# A minibinder against a helix-turn-helix transcriptional regulator

The target was a helix-turn-helix transcriptional regulator from Pseudomonadota, possibly a single domain of the protein. Its site combined short strands, proline-rich loops and helical turns, a largely nonpolar surface with exposed backbone and a few acidic side chains. An 85-residue minibinder met it mainly through its second and third helices.

Target sequence: MNELRPDEIFDLLGQVRSHATHAFSGLGLIFYSSLADLPIVALGDQTLFPQTLPVSDRQTLVSMLAEISTFISPWHDGFHLIDANSFALTHISQFLSPPVECLHHSNSRGLPVGARHMAAMAGSRIASVSYTALLSNKCAPAVFQRGRSLGREVQA

Starting binder: MEEEDFEDLSPEEQRRRGIRSFARIHGKLLEQFEDNPDDEEVREKLKKARKNVKPMRKLVKKGVDDKKTNREILSIFRRFKKLMD

Computed backbone of the complex, before any changes:
Amino acid sequence: MNELRPDEIFDLLGQVRSHATHAFSGLGLIFYSSLADLPIVALGDQTLFPQTLPVSDRQTLVSMLAEISTFISPWHDGFHLIDANSFALTHISQFLSPPVECLHHSNSRGLPVGARHMAAMAGSRIASVSYTALLSNKCAPAVFQRGRSLGREVQA
Amino acid sequence: MEEEDFEDLSPEEQRRRGIRSFARIHGKLLEQFEDNPDDEEVREKLKKARKNVKPMRKLVKKGVDDKKTNREILSIFRRFKKLMD
């Protein structure tokens, strides 16, 4: 099923990167098909968020994700949730506790990737999660599906 | 910051501190798992930590700043902190 394609996610990450400042703290996204049993906990009071959710307008979405992904923002931690069907941001700053059965020992030659990366990769194995994604200062954008890192076609 | 300093914090700050510490301890357990994925102690600690996700989520969703809710959040955090000992 190709309702949401990885290239759309990479496009979003690229747009956010182009709006990021030097204070960029990193960004984690969960693209979900269903919220019901997701192992998440809000890291802050969502009613204090200054923007009305959900947000589906692309310009607003990109600007918001870039703005909250700074170290001074109280919303920069955790994962932000996007409804995979509507491509709308519905929740911000969620702690994801990946199920232990979704964690794998690395087959990528044992290099450590860190807790956020492991949570994203394991989170993409949850049945109600379509993709997870990471954007950081130091690494290329990453998109995960069913525990696999997806590549972007550079020359497509 | 020590536990004694918690008593001087406002209820909102106690709540925020507890939720964020809950998340940070989870992150440290994941780092330990990455270092030693076959370690049964780490796996059991992760299972115990995960059992508290649903209760914590329910408490956070209430959005109340009463003392009972904050004490329950802090109780979960303290149990989590012991997992790191």

All structures and changes in binding described here were computed, not measured. Every substitution was in the binder, and each mutant was built on and compared with the current lead, initially the starting design.

## Glu31Met/Val53Gln

Binder Glu31 only grazed target Ala115 and Met118, while Val53 rested on target Pro39. With both replaced, predicted binding came out far weaker. Met31 met target Gly114 and Ala115, and Gln53 hydrogen-bonded to the Pro39 backbone, but binder Glu34 lost its bond to Gly114. That loss, or the cost of confining a polar glutamine, may have outweighed the gains.

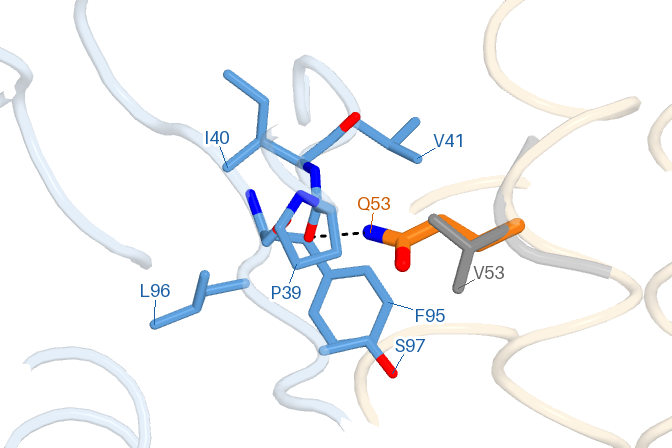
Val53Gln near target Pro39, Val41 and Ser97, with the old side chain gray, the new one orange and target residues blue. The close-ups each come from a single predicted structure, whose polar contacts are dashed; only those that persist from model to model count as bonds in the text.

## His26Arg/Phe33His

His26 lay against target Phe95 and hydrogen-bonded to Ser97; Phe33 covered target Leu103 and His104. Introduced together, the substitutions severely impaired predicted binding. No reliable binding mode emerged, so any explanation is tentative: arginine may have been too long, or histidine too polar beside the leucine.

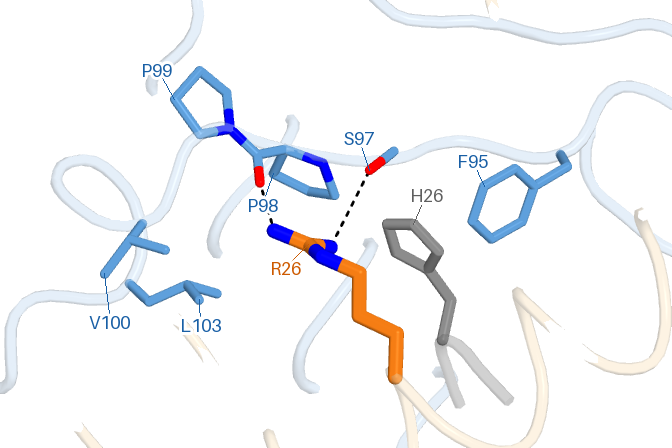
His26Arg near target Phe95, Ser97 and Pro98.

## Phe22Ser/His26Arg/Glu31Arg/Met56Trp

Phe22 and His26 shared target Phe95, Glu31 was peripheral, and Met56 touched target Val41. For this mutant, the interface was predicted to bind far worse. Its placement was uncertain, although stripping both rings from Phe95 was a plausible cause.

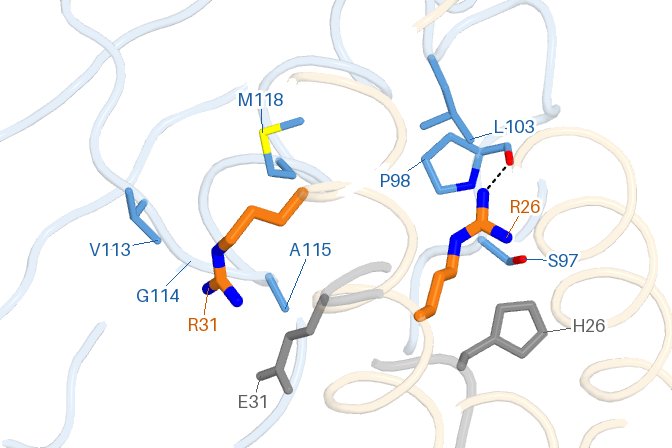
His26Arg and Glu31Arg with target Ser97, Pro98, Ala115 and Met118.

## His26Phe/Leu30Tyr/Phe33Thr/Arg57Phe

Along helix 2, His26, Leu30 and Phe33 spanned target Phe95, Ser97, Pro98, Leu103 and Ala115, while Arg57 in helix 3 bonded to the backbone of target Leu38. Predicted binding after these substitutions was much worse than that of the current lead. The complex again could not be modelled with confidence, and no single substitution could be blamed.

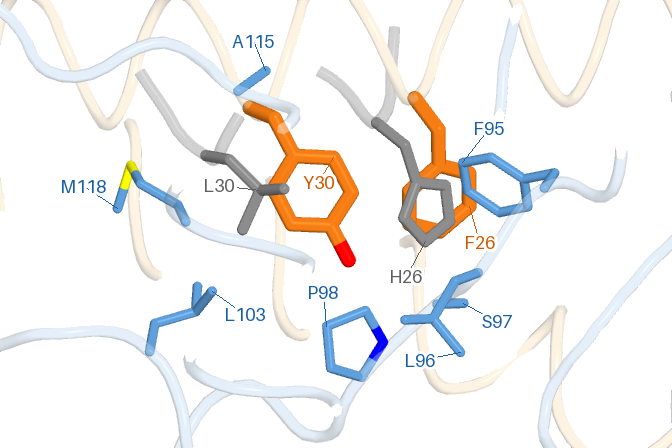
Leu30Tyr and His26Phe with target Phe95, Ser97, Leu103 and Ala115.

## Phe33Tyr/Arg50Leu

Phe33 contacted target Leu103, and Arg50 lay on target Pro99 while forming a salt bridge with Glu101. The prediction for this pair was essentially flat, and the lead was retained. Tyr33 kept a ring on Leu103 and bonded to its backbone, while Leu50 rested on target Ser97 and Pro99. The salt bridge thus appeared replaceable.

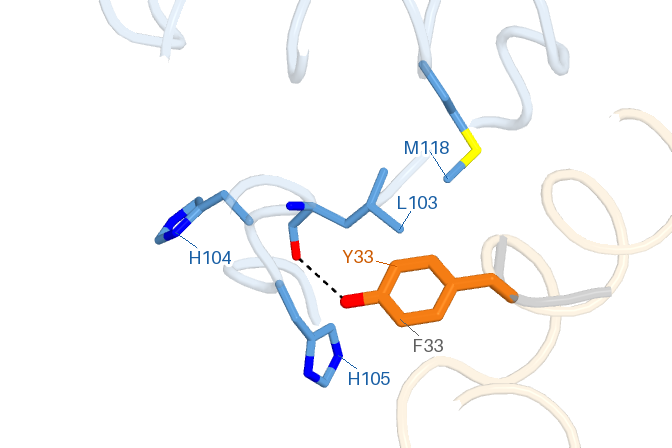
Phe33Tyr near target Leu103, His104 and Met118.

## Glu34Val/Arg43Phe

Glu34 hydrogen-bonded to the backbone of target Val113 and Gly114, whereas Arg43 scarcely reached target Val100. With both substitutions, predicted binding came out about equal, and neither was kept. Val34 retained only its contact with target Met118, but Phe43 covered target Val100 and His104, perhaps offsetting the lost bonds.

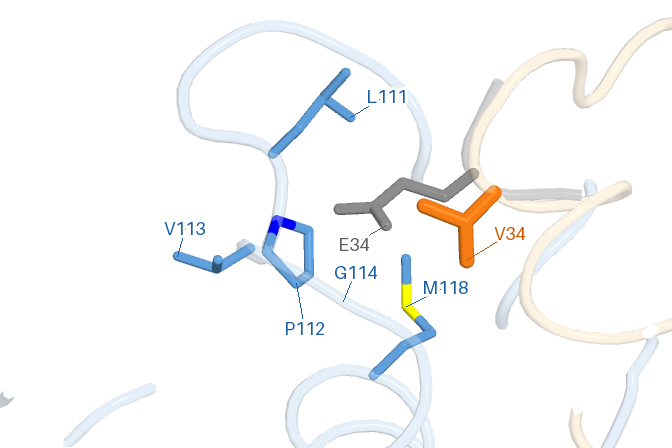
Glu34Val near target Val113, Gly114 and Met118.

## Arg16Phe/Arg50Asn

Arg16 had no persistent partner, and Arg50 paired with target Glu101. When introduced into the binder, these substitutions improved predicted binding, and the mutant became the current lead. Phe16 spread across target Ala42, Leu43, Gly44 and Asp45, while Asn50 bonded to both the backbone and side chain of target Ser97. Either the added aromatic surface or the short amide's close fit could have been responsible.

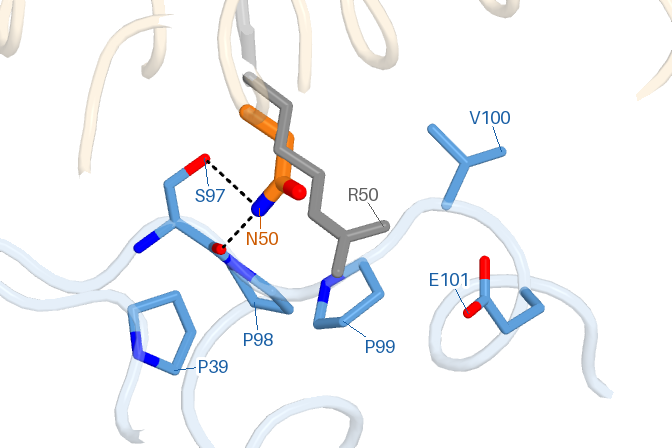
Arg50Asn near target Ser97, Pro99 and Glu101.

## Lys47Arg/Arg57Asn

Lys47 leaned on target Val100; Arg57 bonded to the target Leu38 backbone and touched Ile40 and Val41. This mutant's interface was predicted to bind better, and both substitutions were carried forward. Arg47 made little contact, and Asn57 kept the packing without the hydrogen bond. The gain may have been indirect, since binder Lys54 now formed a salt bridge with target Asp37, Val53 reached target Val41, and Arg43 settled on Val100.

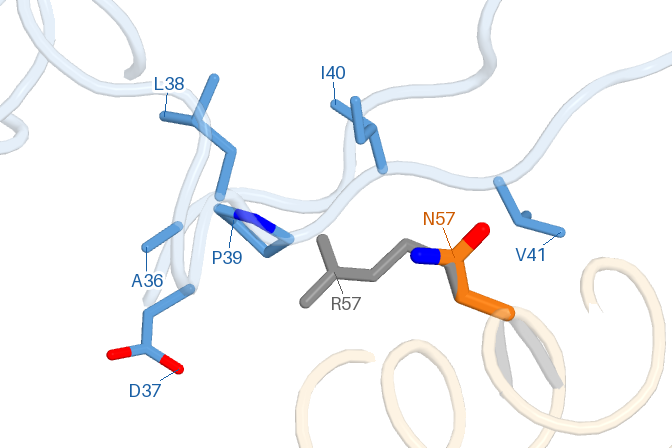
Arg57Asn near target Leu38, Ile40 and Val41.

## Ala23Leu/Leu30Met/Phe33Met/Arg43Gly

Ala23 faced target Phe95, Leu30 and Phe33 shared target Leu103, and Arg43 touched target Val100. Binding after these substitutions was predicted to fall far below that of the current lead. Leu23 and Met30 found additional partners, but Met33 left Leu103 and Gly43 barely reached Val100. Flexible methionines may have fitted less precisely, and glycine may have weakened helix 3.

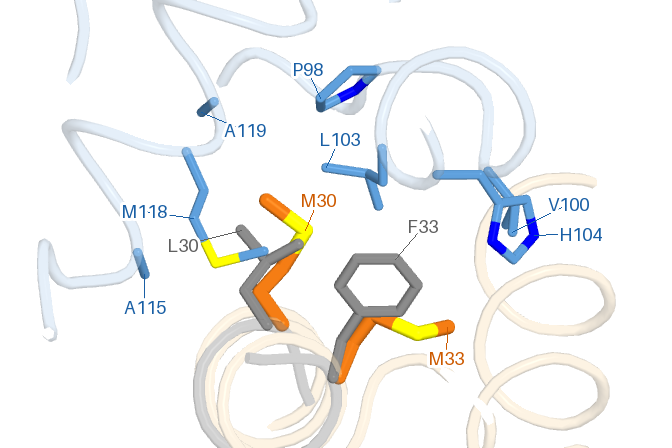
Leu30Met and Phe33Met with target Pro98, Leu103 and Met118.

## Phe33Met/Val53Trp

Phe33 touched target Leu103 and Met118, and Val53 nestled among target Pro39, Ile40, Val41 and Phe95. Here predicted binding was sharply down. Met33 kept only Leu103, Trp53 touched only Pro39 and Ser97, and the Lys54 salt bridge disappeared. Tryptophan was probably too bulky for the recess, although the missing ring at position 33 may have contributed.

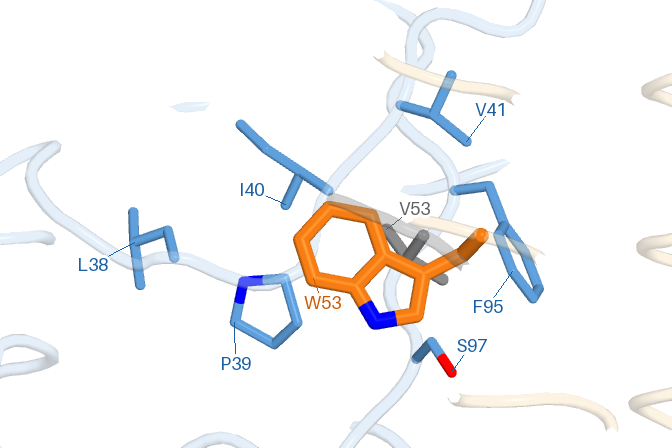
Val53Trp near target Pro39, Ile40, Val41 and Phe95.

## Gly27Asn/Val60Ser/Ile73Leu/Lys82Ala

Gly27 barely reached target Ala115, Val60 touched target Val41, and Ile73 and Lys82 in helix 4 had no lasting target contacts. With all four substituted, predicted binding came out stronger, making this mutant the current lead. Asn27 rested on Ala115, Ser60 largely withdrew from Val41, and binder Arg20 regained a salt bridge with target Asp77. Filling the space beside glycine may have helped, though no substitution was tested alone.

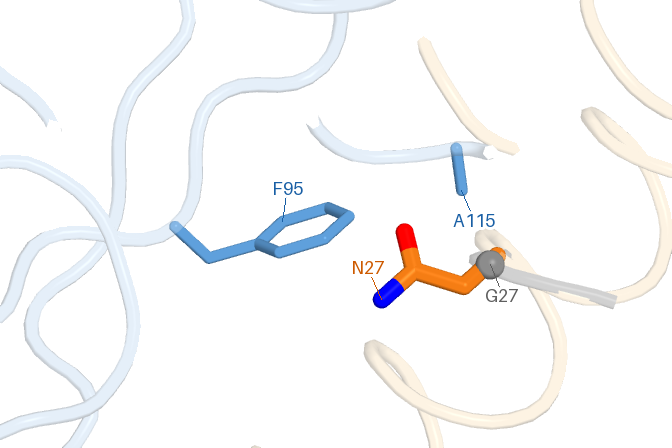
Gly27Asn with target Phe95 and Ala115.

## Glu12Lys/Lys58Glu

Glu12 sat against the like-charged target Asp45, while Lys58 had no stable partner. Introducing the two charge reversals had no appreciable effect on predicted binding, so the lead stood. Lys12 formed a salt bridge with Asp45, and Glu58 remained unengaged. Water may have screened this peripheral pairing.

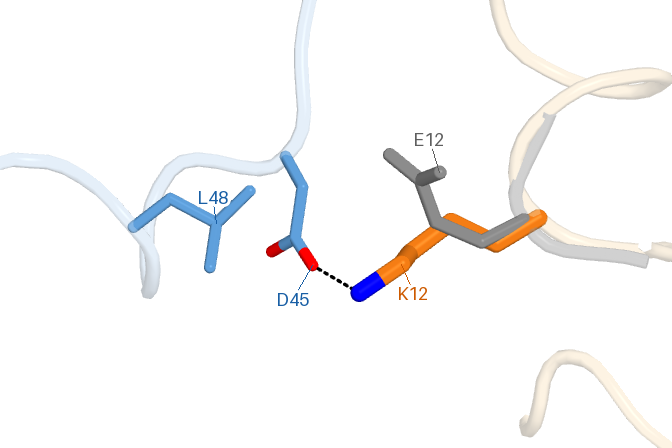
Glu12Lys with target Asp45 and Leu48.

## Glu31Arg/Asp38Glu/Val53Gln/Ser60Leu

Glu31, Asp38 and Ser60 only brushed the target, whereas Val53 contacted target Pro39, Ile40, Val41 and Ser97. For this mutant, the modelled interface bound far worse. Gln53 bonded to the Ile40 backbone, the other new residues made little or no contact, and binder Phe16 slipped off target Leu43 and Gly44. As before, glutamine seemed a poor replacement for the compact, nonpolar valine.

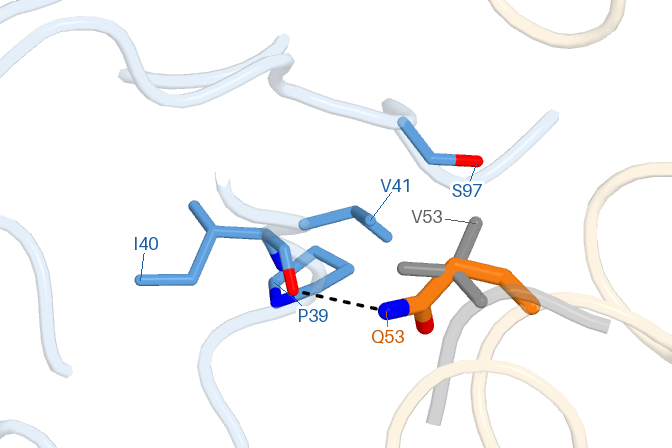
Val53Gln near target Pro39, Ile40, Val41 and Ser97.

## Glu34Ala/Met56Leu

Glu34 bonded to the backbone of target Val113 and Gly114, and Met56 lay on target Val41. Predicted binding after the two substitutions was worse than that of the current lead. Ala34 touched only target Met118, and Leu56 hardly reached Val41. Unlike the Glu34Val mutant, this one added no aromatic side chain that might have compensated for the lost bonds.

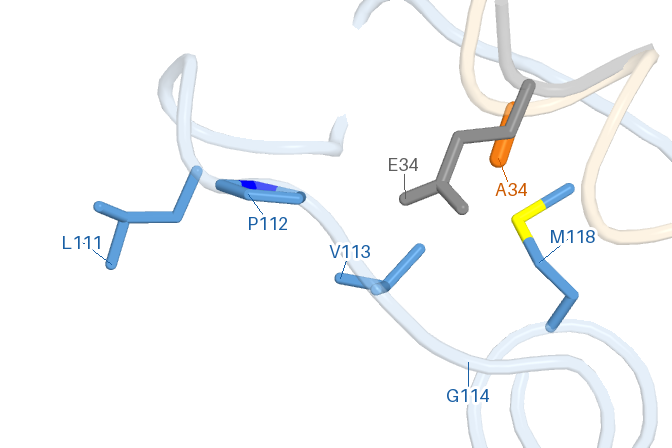
Glu34Ala near target Pro112, Val113, Gly114 and Met118.

## Phe22Leu/Ala23Val/Leu30Gly/Phe33Ala

Phe22 and Ala23 flanked target Phe95, while Leu30 and Phe33 covered target Leu103. The prediction was a steep drop in binding. Val23 kept Phe95 and reached target Leu43, but Leu22 lost contact, and Gly30 and Ala33 left Leu103 nearly bare. The loss of so much nonpolar surface was the likely cause.

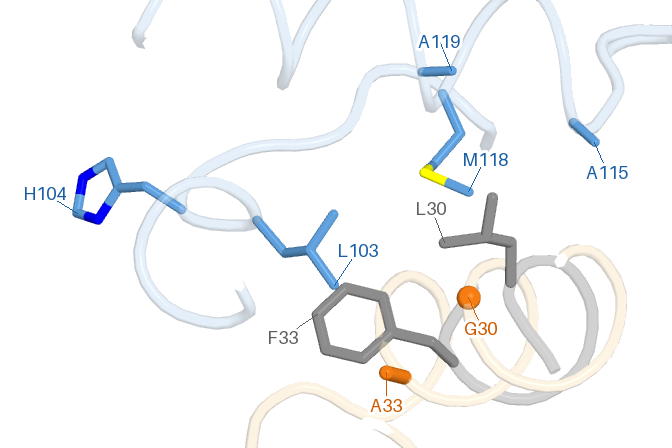
Leu30Gly and Phe33Ala with target Leu103, Ala115 and Met118.

## Glu12Asp/His26Leu/Phe33Tyr/Glu34Gln

Glu12 adjoined target Asp45 and Phe33 touched target Leu103; His26 bonded to target Ser97, and Glu34 to the backbone of target Val113 and Gly114. With these substitutions, predicted binding came out much weaker. The binder shifted, Asp12 lost contact, and Leu26 and Gln34 made none of their predecessors' hydrogen bonds. Since Tyr33 had been tolerated earlier, those missing bonds were the likelier explanation.

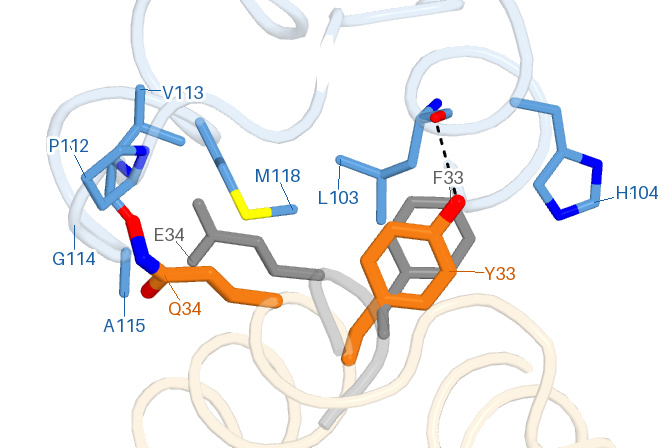
Glu34Gln and Phe33Tyr with target Leu103, Val113, Gly114 and Met118.

## Glu2Thr/Arg43Ile

Glu2 had no steady contact, and Arg43 lay on target Val100. Introduced together, the substitutions left predicted binding about unchanged and were not kept. Thr2 stayed unengaged, Ile43 merely grazed Val100, and binder Pro37 lost target His105, suggesting that these edge contacts mattered little.

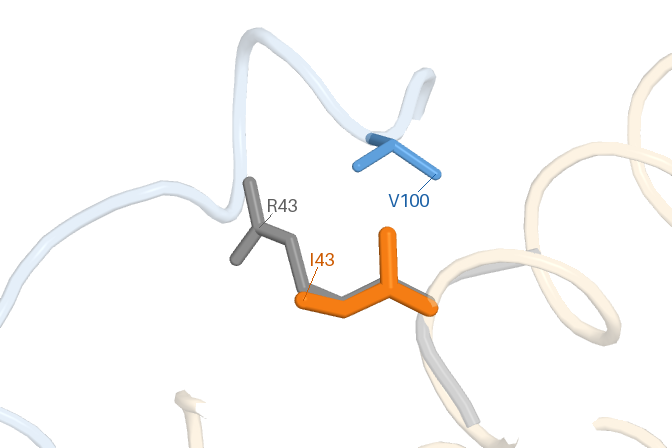
Arg43Ile beside target Val100.

## The resulting design

The best design carried Arg16Phe/Gly27Asn/Lys47Arg/Arg50Asn/Arg57Asn/Val60Ser/Ile73Leu/Lys82Ala. It was predicted to bind far better than the starting design, with a confidently modelled interface.

Final binder: MEEEDFEDLSPEEQRFRGIRSFARIHNKLLEQFEDNPDDEEVREKLRKANKNVKPMNKLSKKGVDDKKTNRELLSIFRRFKALMD

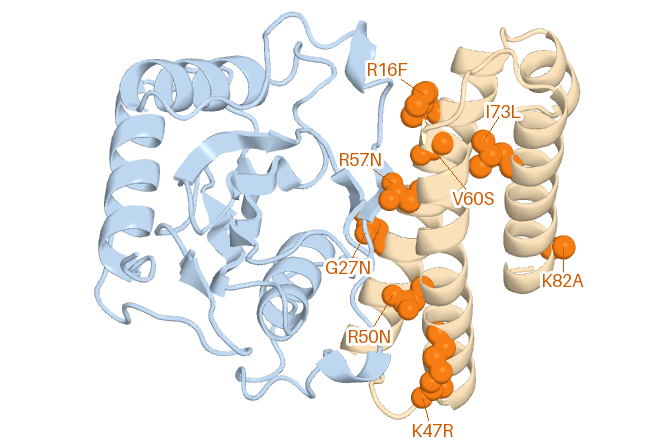
The final complex, with the target pale blue, the binder pale orange and side chains differing from the start as orange spheres.

## What the target favored

Because substitutions always came in groups, the preferences at individual positions remain inferences. On binder helix 2, the predictions favored nonpolar cover: Phe16 over target Leu43 and Gly44, Phe22 and a small Ala23 at target Phe95, and Leu30 with phenylalanine or tyrosine at position 33 over target Leu103. On helix 3, they favored a compact Val53 and a long Met56 against the target's Pro39 to Val41 stretch.

The favored polar groups matched specific target sites: His26 and Asn50 at Ser97, Glu34 at the Val113 and Gly114 backbone, and Arg20 at Asp77. Asparagines at binder positions 27 and 57 also accompanied predicted gains, whereas charge at positions 12 and 43 seemed to matter little.

The predictions disfavored replacing His26 or Leu30, removing the large aromatic ring at position 33, placing glutamine or tryptophan at position 53, and giving up the Glu34 hydrogen bonds without compensation.